The target is Coenzyme PQQ synthesis protein D (PqqD) from Microbacterium.

Target sequence: MGHSETQQWRIADAVAWTSNSDGIVALDLESETAHPTALLGTAAFIWDELDANGPIDTEHLLRNIAMAFEVGVDEIRADVIDLLATLRDGGLATTQVSTTVG

Starting antibody Fv, with VH and VL each numbered sequentially: VH: QVQLVQSGAEVKKPGSSVKVSCKASGGTSNDRRVSWVRQAPGQGLEWMGWINEKSGSTNYAQKFQGRVIITADESSNTAYMELNSLKSEDTAVYYCAKGEGSDDENVIDFGIGGFDIWGQGTMVTVSS VL: DIVLTQTPLSLPVSLGDQASISCRSSQSLEHYRGIHPLHWYLQKPGQSPKLLIYKVSNRDSGVPDRFSGSGSGTDFTLKISRVEAEDLGVYFCSQSLPFKPITFGAGTKLELK

Predicted structure:
């Protein structure tokens, strides 16, 4: 029995996007200066995870990425967190806190 | 366009350390990583590691783990590479480089682009 | 680490010749959605490397259209349709798969016969 707080990631509410063979093109509809952003490679994978499984715990997302790219979680943590922050700074992704009581 | 300017050439004795600086100016970049790549005389290119200039996170090539320290000062837009316990085989030109090639403002590809911005190189000579 | 093997290591040419350089990877470079982070650089004597081609086939800004890249999986090729004097130097391929150490091929020296 215990309490934990986890940061969960999801696609921001006012985002429109489309998928093509190269990746994702996404746009923050609430930004007056926004222009479409292309998400390629790992960024596209993370987007697809947020679309399919969001809101998702940071640790769960890290495990999914690590499995997909056959690497260890600790090897990718800093890079993935930096990428997620970039998506948040761009208005494309956002966070929420969830609390689990057991 | 971002430009990378490195510190000047150095002559070092075996067993000592060198610290090379790499100052960025002239623009912004979506990729906050600075990589260090070296080239021994007449030889190929060897990636040493990178630093995320904002977070301070580093990744080092296994060959240099334990001897290289890469740091950054975000306020001055300067990254540093320190190589310790120098040997004669560390004689090389040391480059800093950034992956800005697809930064036509609206592309996020995080580490899958090439290095399109290189410093001018810093010759480090290790001799007794 | 991913090993990139370039062939040939030396490529003597006459100006106006077509040149072709191969880069073979020890493992597939295919990344999510079919992107291959395989790049080509030219280093002229006394200069820093310069990016020519990124992600297999995309020319960097200002690179002439006589340079083209192709390939997938483990096999990649850089072609120069008509070699000019400014093209002489050493060509490197490089891979930057996410979360793996970045590696370079040993280089191909393009030089006059």
């Amino acid at each position: 029995m215990g309490h934990s707080e986890t940061q969960q990631w999801r696609i921001a509410d006012a985002v429109a996007w489309t998928s093509n063979s190269d990746g994702i093109v996404a746009l923050d509809l609430e930004s007056e200066t926004a222009h479409p952003t292309a998400l390629l490679g790992t960024a596209a994978f993370i987007w697809d995870e947020l679309d399919a499984n969001g809101p998702i715990d940071t640790e769960h997302l890290l495990r999914n990425i690590a499995m997909a790219f056959e690497v260890g979680v600790d090897e990718i943590r800093a890079d993935v967190i930096d990428l997620l922050a970039t998506l948040r700074d761009g208005g494309l992704a956002t966070t929420q806190v969830s609390t689990t009581v057991g | 366009q971002v430009q990378l300017v490195q510190s000047g050439a150095e002559v070092k004795k075996p067993g000592s350390s060198v610290k090379v600086s790499c100052k960025a100016s002239g623009g912004t970049s979506n990729d906050r990583r600075v990589s260090w790549v070296r080239q021994a005389p007449g030889q190929g290119l060897e990636w040493m590691g990178w630093i995320n200039e904002k977070s301070g996170s580093t990744n080092y090539a296994q060959k240099f783990q334990g001897r290289v320290i890469i740091t950054a000062d975000e306020s001055s837009n300067t990254a540093y590479m320190e190589l310790n316990s120098l040997k004669s085989e560390d004689t090389a030109v040391y480059y800093c480089a950034k992956g800005e090639g697809s930064d036509d403002e609206n592309v996020i590809d995080f580490g899958i682009g090439g290095f399109d911005i290189w410093g001018q190189g810093t010759m480090v000579t290790v001799s007794s | 680490d991913i090993v990139l093997t370039q062939t040939p290591l030396s490529l003597p040419v006459s100006l106006g010749d077509q040149a072709s350089i191969s880069c073979r990877s020890s493992q597939s470079l295919e990344h999510y959605r079919g992107i291959h982070p395989l790049h080509w650089y030219l280093q002229k004597p006394g200069q820093s490397p310069k990016l020519l081609i990124y992600k297999v086939s995309n020319r960097d800004s200002g690179v002439p259209d006589r340079f083209s890249g192709s390939g997938s999986g483990t096999d990649f090729t850089l072609k120069i349709s008509r070699v000019e004097a400014e093209d002489l130097g050493v060509y490197f391929c490089s891979q930057s798969l996410p979360f793996k150490p970045i590696t370079f091929g040993a280089g191909t020296k393009l030089e006059l016969k």

All structures and binding outcomes here are computer predictions, and none has been measured.

What do VH V107S in CDR-H3 and VL H31I in CDR-L1 do to the starting design?

Prediction: The mutant comes out level with it. VH V107 rests against target A38 and L40, which serine only grazes, and isoleucine gives up the contact VL H31 makes with target F69. New contacts from VL P98 to target T42 and VL K100 to target E70 may compensate. The starting design remains the running best.

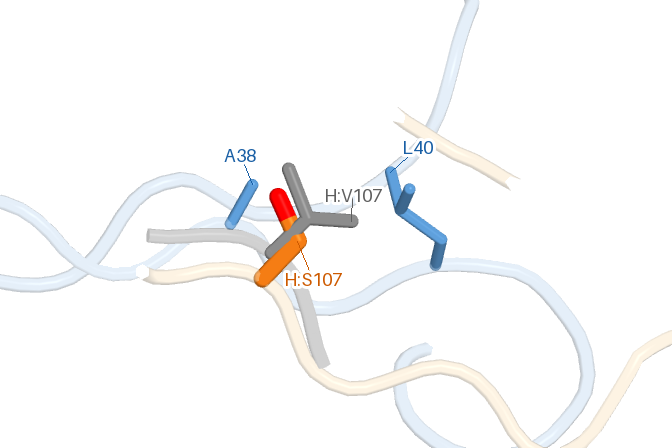
VH V107S beside target A38 and L40, with the old side chain gray, the new one orange and target residues blue. Only one of the repeated predictions is pictured each time, with dashes for its possible hydrogen bonds; some don't hold up in repeat predictions, and the text doesn't count them.

How does a mutant with VH I108V and I112F in CDR-H3 and VL F99I in CDR-L3 fare?

Prediction: It comes out far behind, and its position on the target is uncertain. In the running best, VH I108 lies against target T37 and L39 and forms backbone hydrogen bonds with A38 and L40. VH I112 brushes target L40 and G41, while VL F99 meets target T42, F69 and I76. This mutant cannot show which substitution is responsible, and all are dropped.

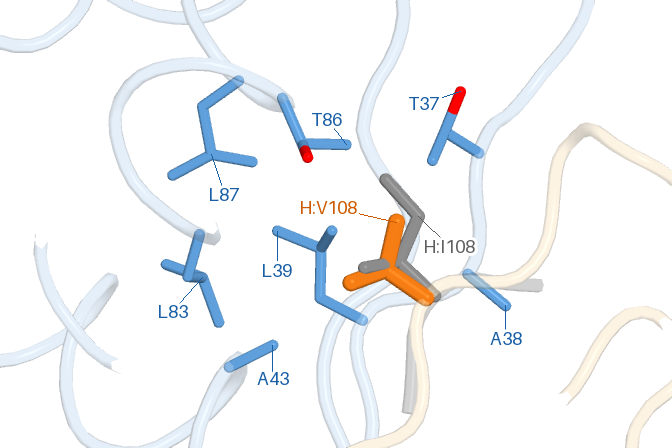
VH I108V with target T37, A38, L39, A43, L83, T86 and L87.

What about VH N52D in CDR-H2 together with VH N106T in CDR-H3?

Prediction: The pair finishes about even with the running best and is not kept. VH T106 trades asparagine's contact with target H35 for T37, keeps the backbone hydrogen bond to A38 and adds one to P36. VH S57 also gains a hydrogen bond to target D82. However, VH D52 puts a negative charge near that same aspartate, which may cancel the gains.

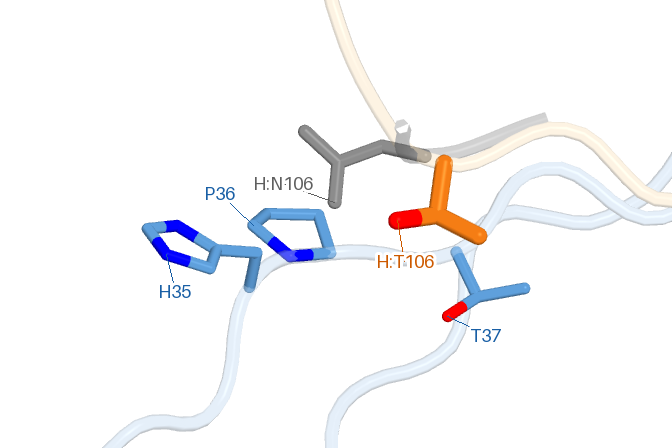
VH N106T with target H35, P36 and T37.

What happens with VL H31K and Y32V, neighbors in CDR-L1?

Prediction: This mutant falls behind the running best. Lysine preserves histidine's contact with target F69 and adds a salt bridge to E70. Valine reaches only target F69, whereas tyrosine lies against A44, F45 and D48 and hydrogen-bonds to D48. Losing those interactions plausibly outweighs the new charge pair, though the substitutions are not separated here.

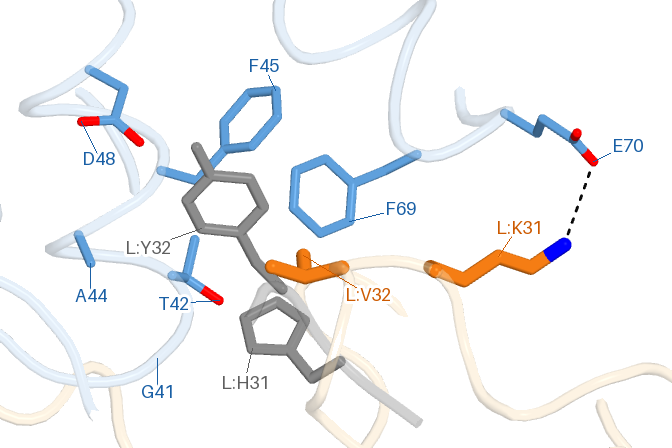
VL Y32V and H31K with target G41, T42, A44, F45, D48, F69 and E70.

And VL F99I by itself?

Prediction: The mutant lands far behind, with no reliable placement on the target. The phenylalanine ring sits among target T42, F69 and I76, and a shorter, branched isoleucine probably cannot fill that largely hydrophobic site. This substitution alone could account for the earlier triple mutant's result, leaving the effects of VH I108V and I112F unknown.

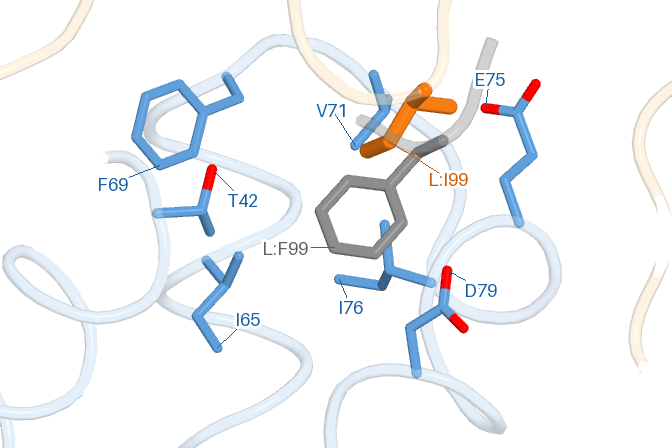
VL F99I with target T42, I65, F69, V71, E75, I76 and D79.

Where do VH S55T in CDR-H2 and VH F110N in CDR-H3 leave the design?

Prediction: They leave it roughly level, so the running best stands. Asparagine gives up phenylalanine's hydrophobic contacts with target A43 and L83 but hydrogen-bonds to T42. Where serine only skims target D82, threonine touches A78 and D82 and hydrogen-bonds to D79. An aromatic ring at VH 110 seems dispensable, at least in this pairing.

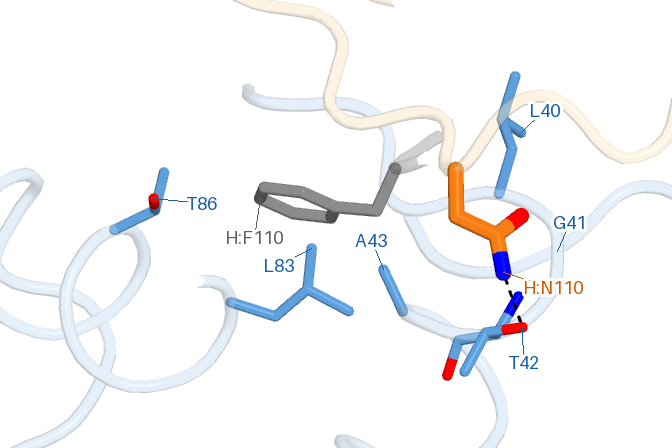
VH F110N with target L40, G41, T42, A43, L83 and T86.

What is the effect of VL R33V in CDR-L1?

Prediction: It puts the mutant behind. Arginine forms a salt bridge with target D48, hydrogen-bonds to S19 and the backbone of N20, and touches G23. Valine has neither the reach nor the polar groups for this and merely brushes target S21. With nothing gained elsewhere, losing that network is the likely cost.

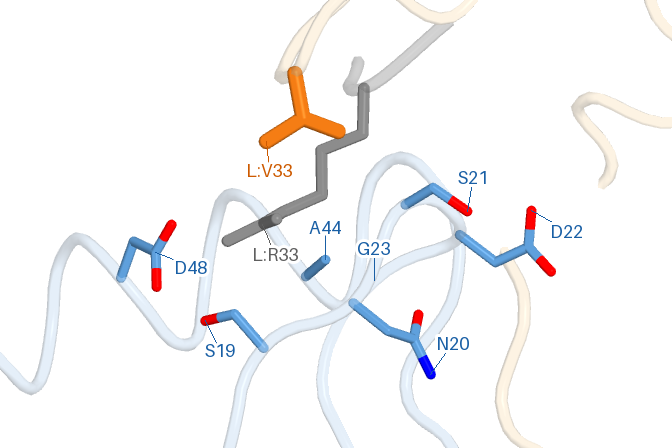
VL R33V with target S19, N20, S21, D22, G23, A44 and D48.

How does VH S57H in CDR-H2 compare?

Prediction: It comes out ahead and becomes the running best. Serine hardly reaches target A78, whereas histidine lies against A78 and D82 and hydrogen-bonds to D82. A larger side chain that can donate a hydrogen bond appears to suit this acidic helix. Further contacts form from VH N59 to target D79, VH I108 to target T86 and VL H31 to target T42.

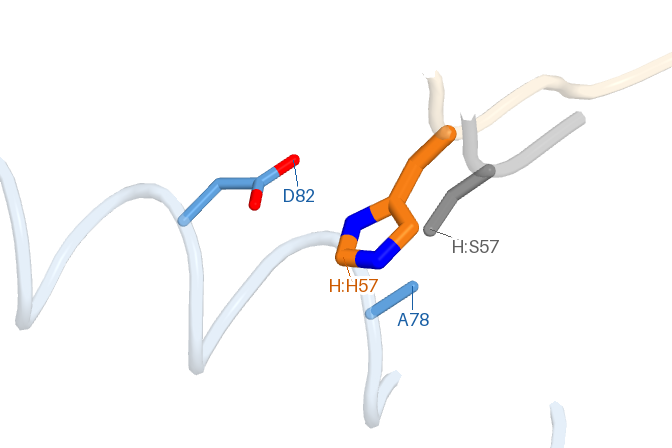
VH S57H with target A78 and D82.

With VH H57 in place, what does VL Y32L do?

Prediction: The mutant drops far behind the running best. Tyrosine spans target G41, A44, F45, D48 and F69 and hydrogen-bonds to D48, while leucine retains only F45. Across the interface, VH S55 and H57 lose their hydrogen bonds to target D82, although VH R32 gains bonds to target D82 and T86. In this setting, tyrosine seems to help position the whole antibody.

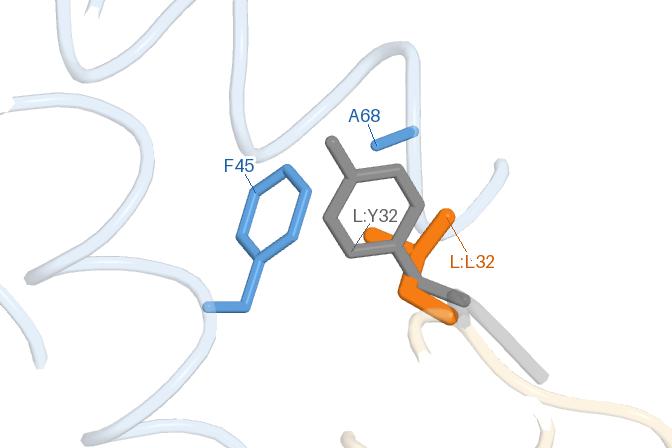
VL Y32L with target F45 and A68, the old binder overlaid on the new pose.

What follows from VH N106I and F110L, both in CDR-H3?

Prediction: Together they come out ahead, giving a new running best. Isoleucine keeps the backbone hydrogen bond to target A38 and adds contact with T37. Leucine touches target T42, D79 and L83, just as phenylalanine does. Some contacts disappear, including the hydrogen bond from VH N59 to target D79. A closer fit along the target's strand may help, but neither substitution can be credited alone.

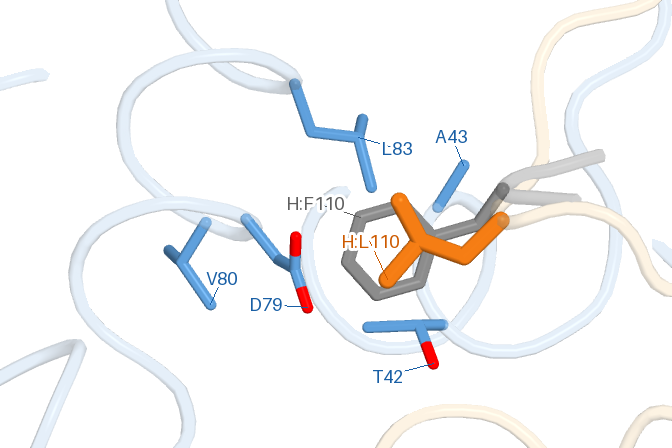
VH F110L with target T42, A43, D79, V80 and L83.

How does VL Y32F fare on this background?

Prediction: Phenylalanine comes out behind tyrosine and is not kept. Its ring still meets target G41, A44, F45 and F69, but the contact and hydrogen bond with D48 vanish. Since only a hydroxyl is removed, that bond probably matters in this pose.

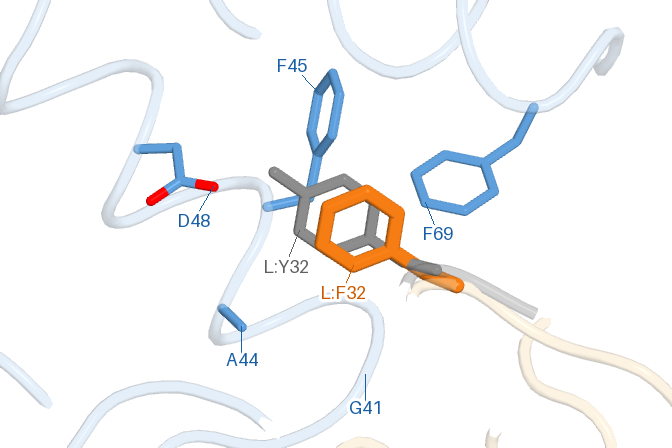
VL Y32F with target G41, A44, F45, D48 and F69.

What about VH V107I in CDR-H3 with VL L29I in CDR-L1?

Prediction: The mutant is about level, and the running best is unchanged. Isoleucine at VH 107 touches target L40 as valine does, and neither residue at VL 29 has a lasting contact with the target. New contacts from VH R32 to target T86 and VL H31 to target T42 bring no evident advantage.

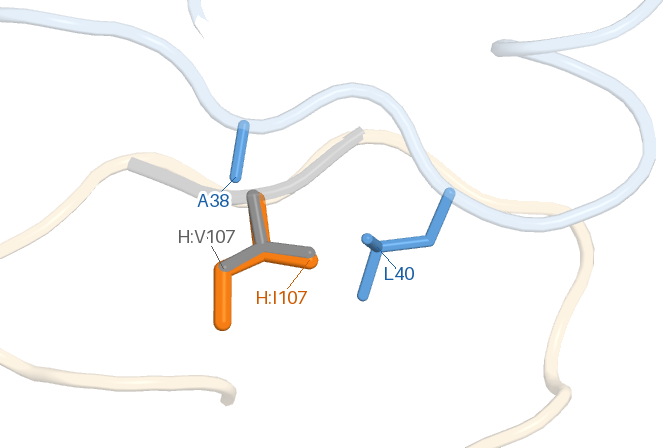
VH V107I with target A38 and L40.

What happens when VH K54F in CDR-H2 is paired with VH I112E in CDR-H3?

Prediction: The result is a near tie, and the pair is set aside. Neither lysine nor phenylalanine at VH 54 engages the target consistently. Glutamate exchanges isoleucine's contact with target L40 for hydrogen bonds to the side chain and backbone of T42, while VL Y32 loses touch with target G41. The polar gains may simply balance the lost packing.

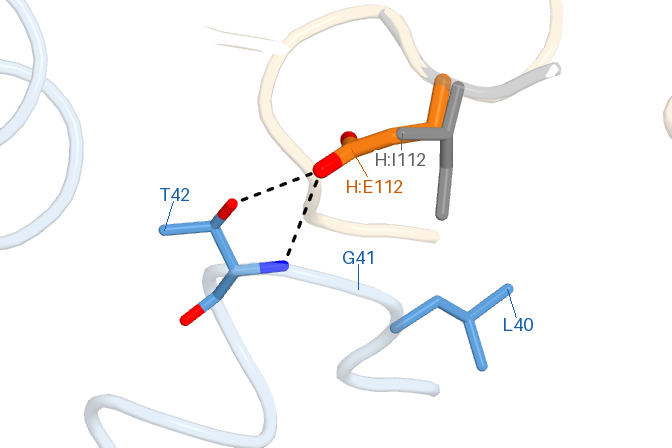
VH I112E with target L40, G41 and T42.

How do VH S55I, VH I112E and VL R33N perform together?

Prediction: This mutant comes out ahead and takes over as the running best. VH I55 swaps serine's hydrogen bond to target D82 for nonpolar contact with A85 and T86, and VH E112 again hydrogen-bonds to target T42. VL N33 abandons arginine's network around target S19, N20 and D48. Meanwhile, VH R32 and R33 in CDR-H1 gain salt bridges to target D82, and VH R32 hydrogen-bonds to target T86. A better hold on that helix may offset the loss in VL, though no single substitution can be given the credit.

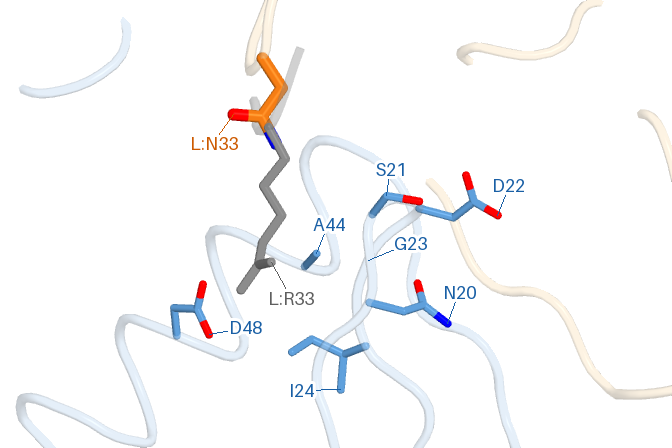
VL R33N with target N20, S21, D22, G23, I24, A44 and D48.

What does VH I106L do in CDR-H3?

Prediction: It comes out even with the running best, which keeps isoleucine. Both residues touch target T37 and form backbone hydrogen bonds with P36 and A38, and VH E105 gains a contact with target A38. Pairing through the backbone probably makes side-chain branching unimportant here.

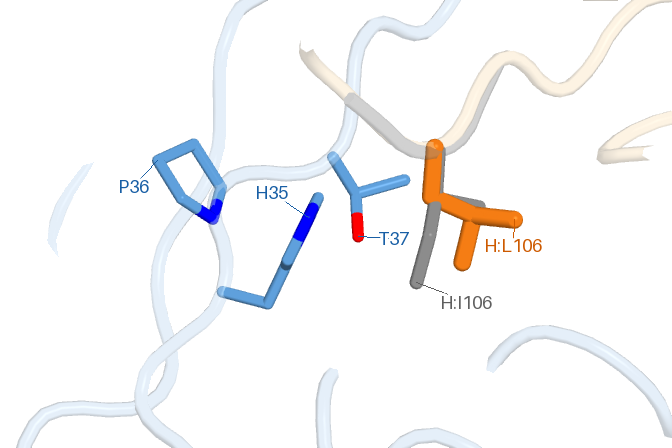
VH I106L with target H35, P36 and T37.

What is the outcome of VH N59D in CDR-H2?

Prediction: The mutant ends up far behind. Asparagine rests against target A78, while aspartate makes no stable contact. That small loss hardly explains so large a drop. Repulsion from the acidic helix carrying target E75, D79 and D82 is a possible cause, although aspartate at VH 52 is tolerated in an earlier double mutant.

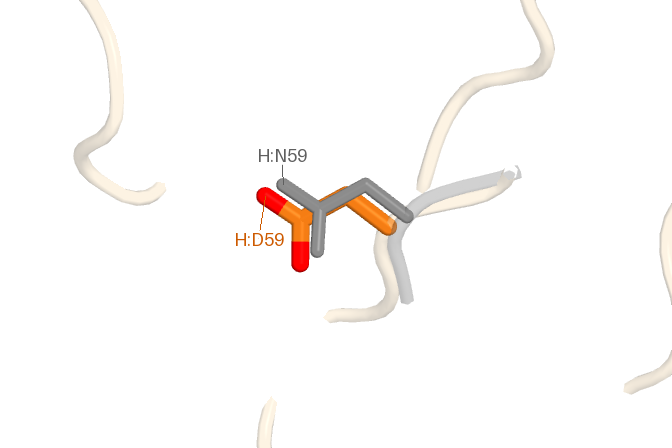
VH N59D, with the old binder overlaid on the new pose and no target residue near enough to draw.

How does VL Y32L fare in the present running best?

Prediction: This time it comes out level, and tyrosine stays. Tyrosine now touches target G41, F45 and F69 but has no hydrogen bond to D48 to lose. Leucine covers a similar patch of target T42, F45 and F69, and VH L110 gains contact with target A43. The same substitution can thus be costly or neutral, apparently depending on the job the original residue is doing.

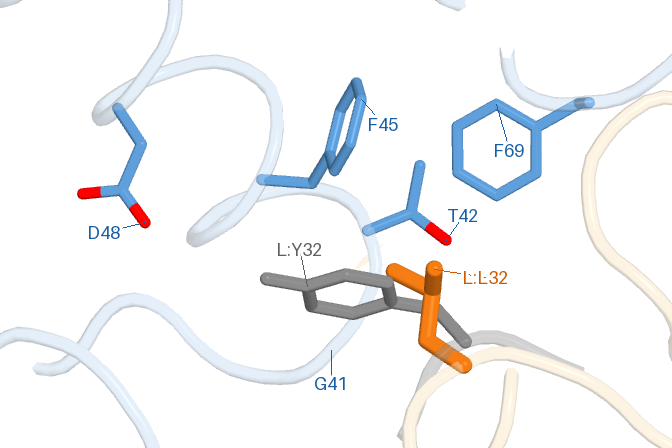
VL Y32L with target G41, T42, F45, D48 and F69.

Which design is best overall?

It carries VH S55I, S57H, N106I, F110L and I112E with VL R33N. It comes out far ahead of the starting design in the prediction, with a confidently modelled interface.

Final sequence: VH: QVQLVQSGAEVKKPGSSVKVSCKASGGTSNDRRVSWVRQAPGQGLEWMGWINEKIGHTNYAQKFQGRVIITADESSNTAYMELNSLKSEDTAVYYCAKGEGSDDEIVIDLGEGGFDIWGQGTMVTVSS VL: DIVLTQTPLSLPVSLGDQASISCRSSQSLEHYNGIHPLHWYLQKPGQSPKLLIYKVSNRDSGVPDRFSGSGSGTDFTLKISRVEAEDLGVYFCSQSLPFKPITFGAGTKLELK

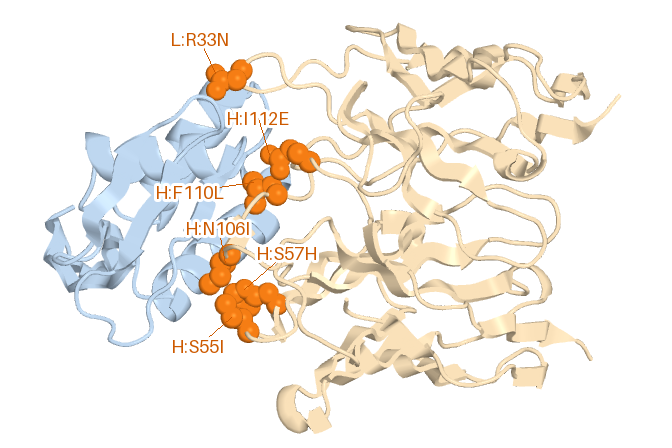
The final complex, with the target pale blue, the binder pale orange and side chains that differ from the start as orange spheres.

What does this target want from a binder?

The predictions favor a CDR-H3 that pairs with target residues P36 to L40 through the backbone of VH 106 and 108. Isoleucine or leucine suits VH 106, and VH I108 adds nonpolar contact with target T37, L39 and T86. Beside target T42, the best design uses leucine at VH 110 and a hydrogen-bonding glutamate at VH 112, each adopted alongside other substitutions.

Along the acidic helix, the predictions favor positive charges and hydrogen-bond donors. VH R32, R33, N52 and H57 converge on target D82, with histidine at VH 57 the clearest single improvement. VH R33 also pairs with target D79, VH K54 with target D89 and VL K100 with target E75. VH W50 and I55 supply nonpolar contact with the same helix. Aspartate at VH 59 is best avoided.

In VL, the predictions favor keeping the aromatic F99 against target T42, I65, F69 and I76, where isoleucine is very costly. VL 32 needs to cover target F45 and F69. Tyrosine is preferred while it hydrogen-bonds to target D48, and leucine does about as well once that bond is gone. Removing the arginine at VL 33 is likewise best avoided unless other contacts make up for it.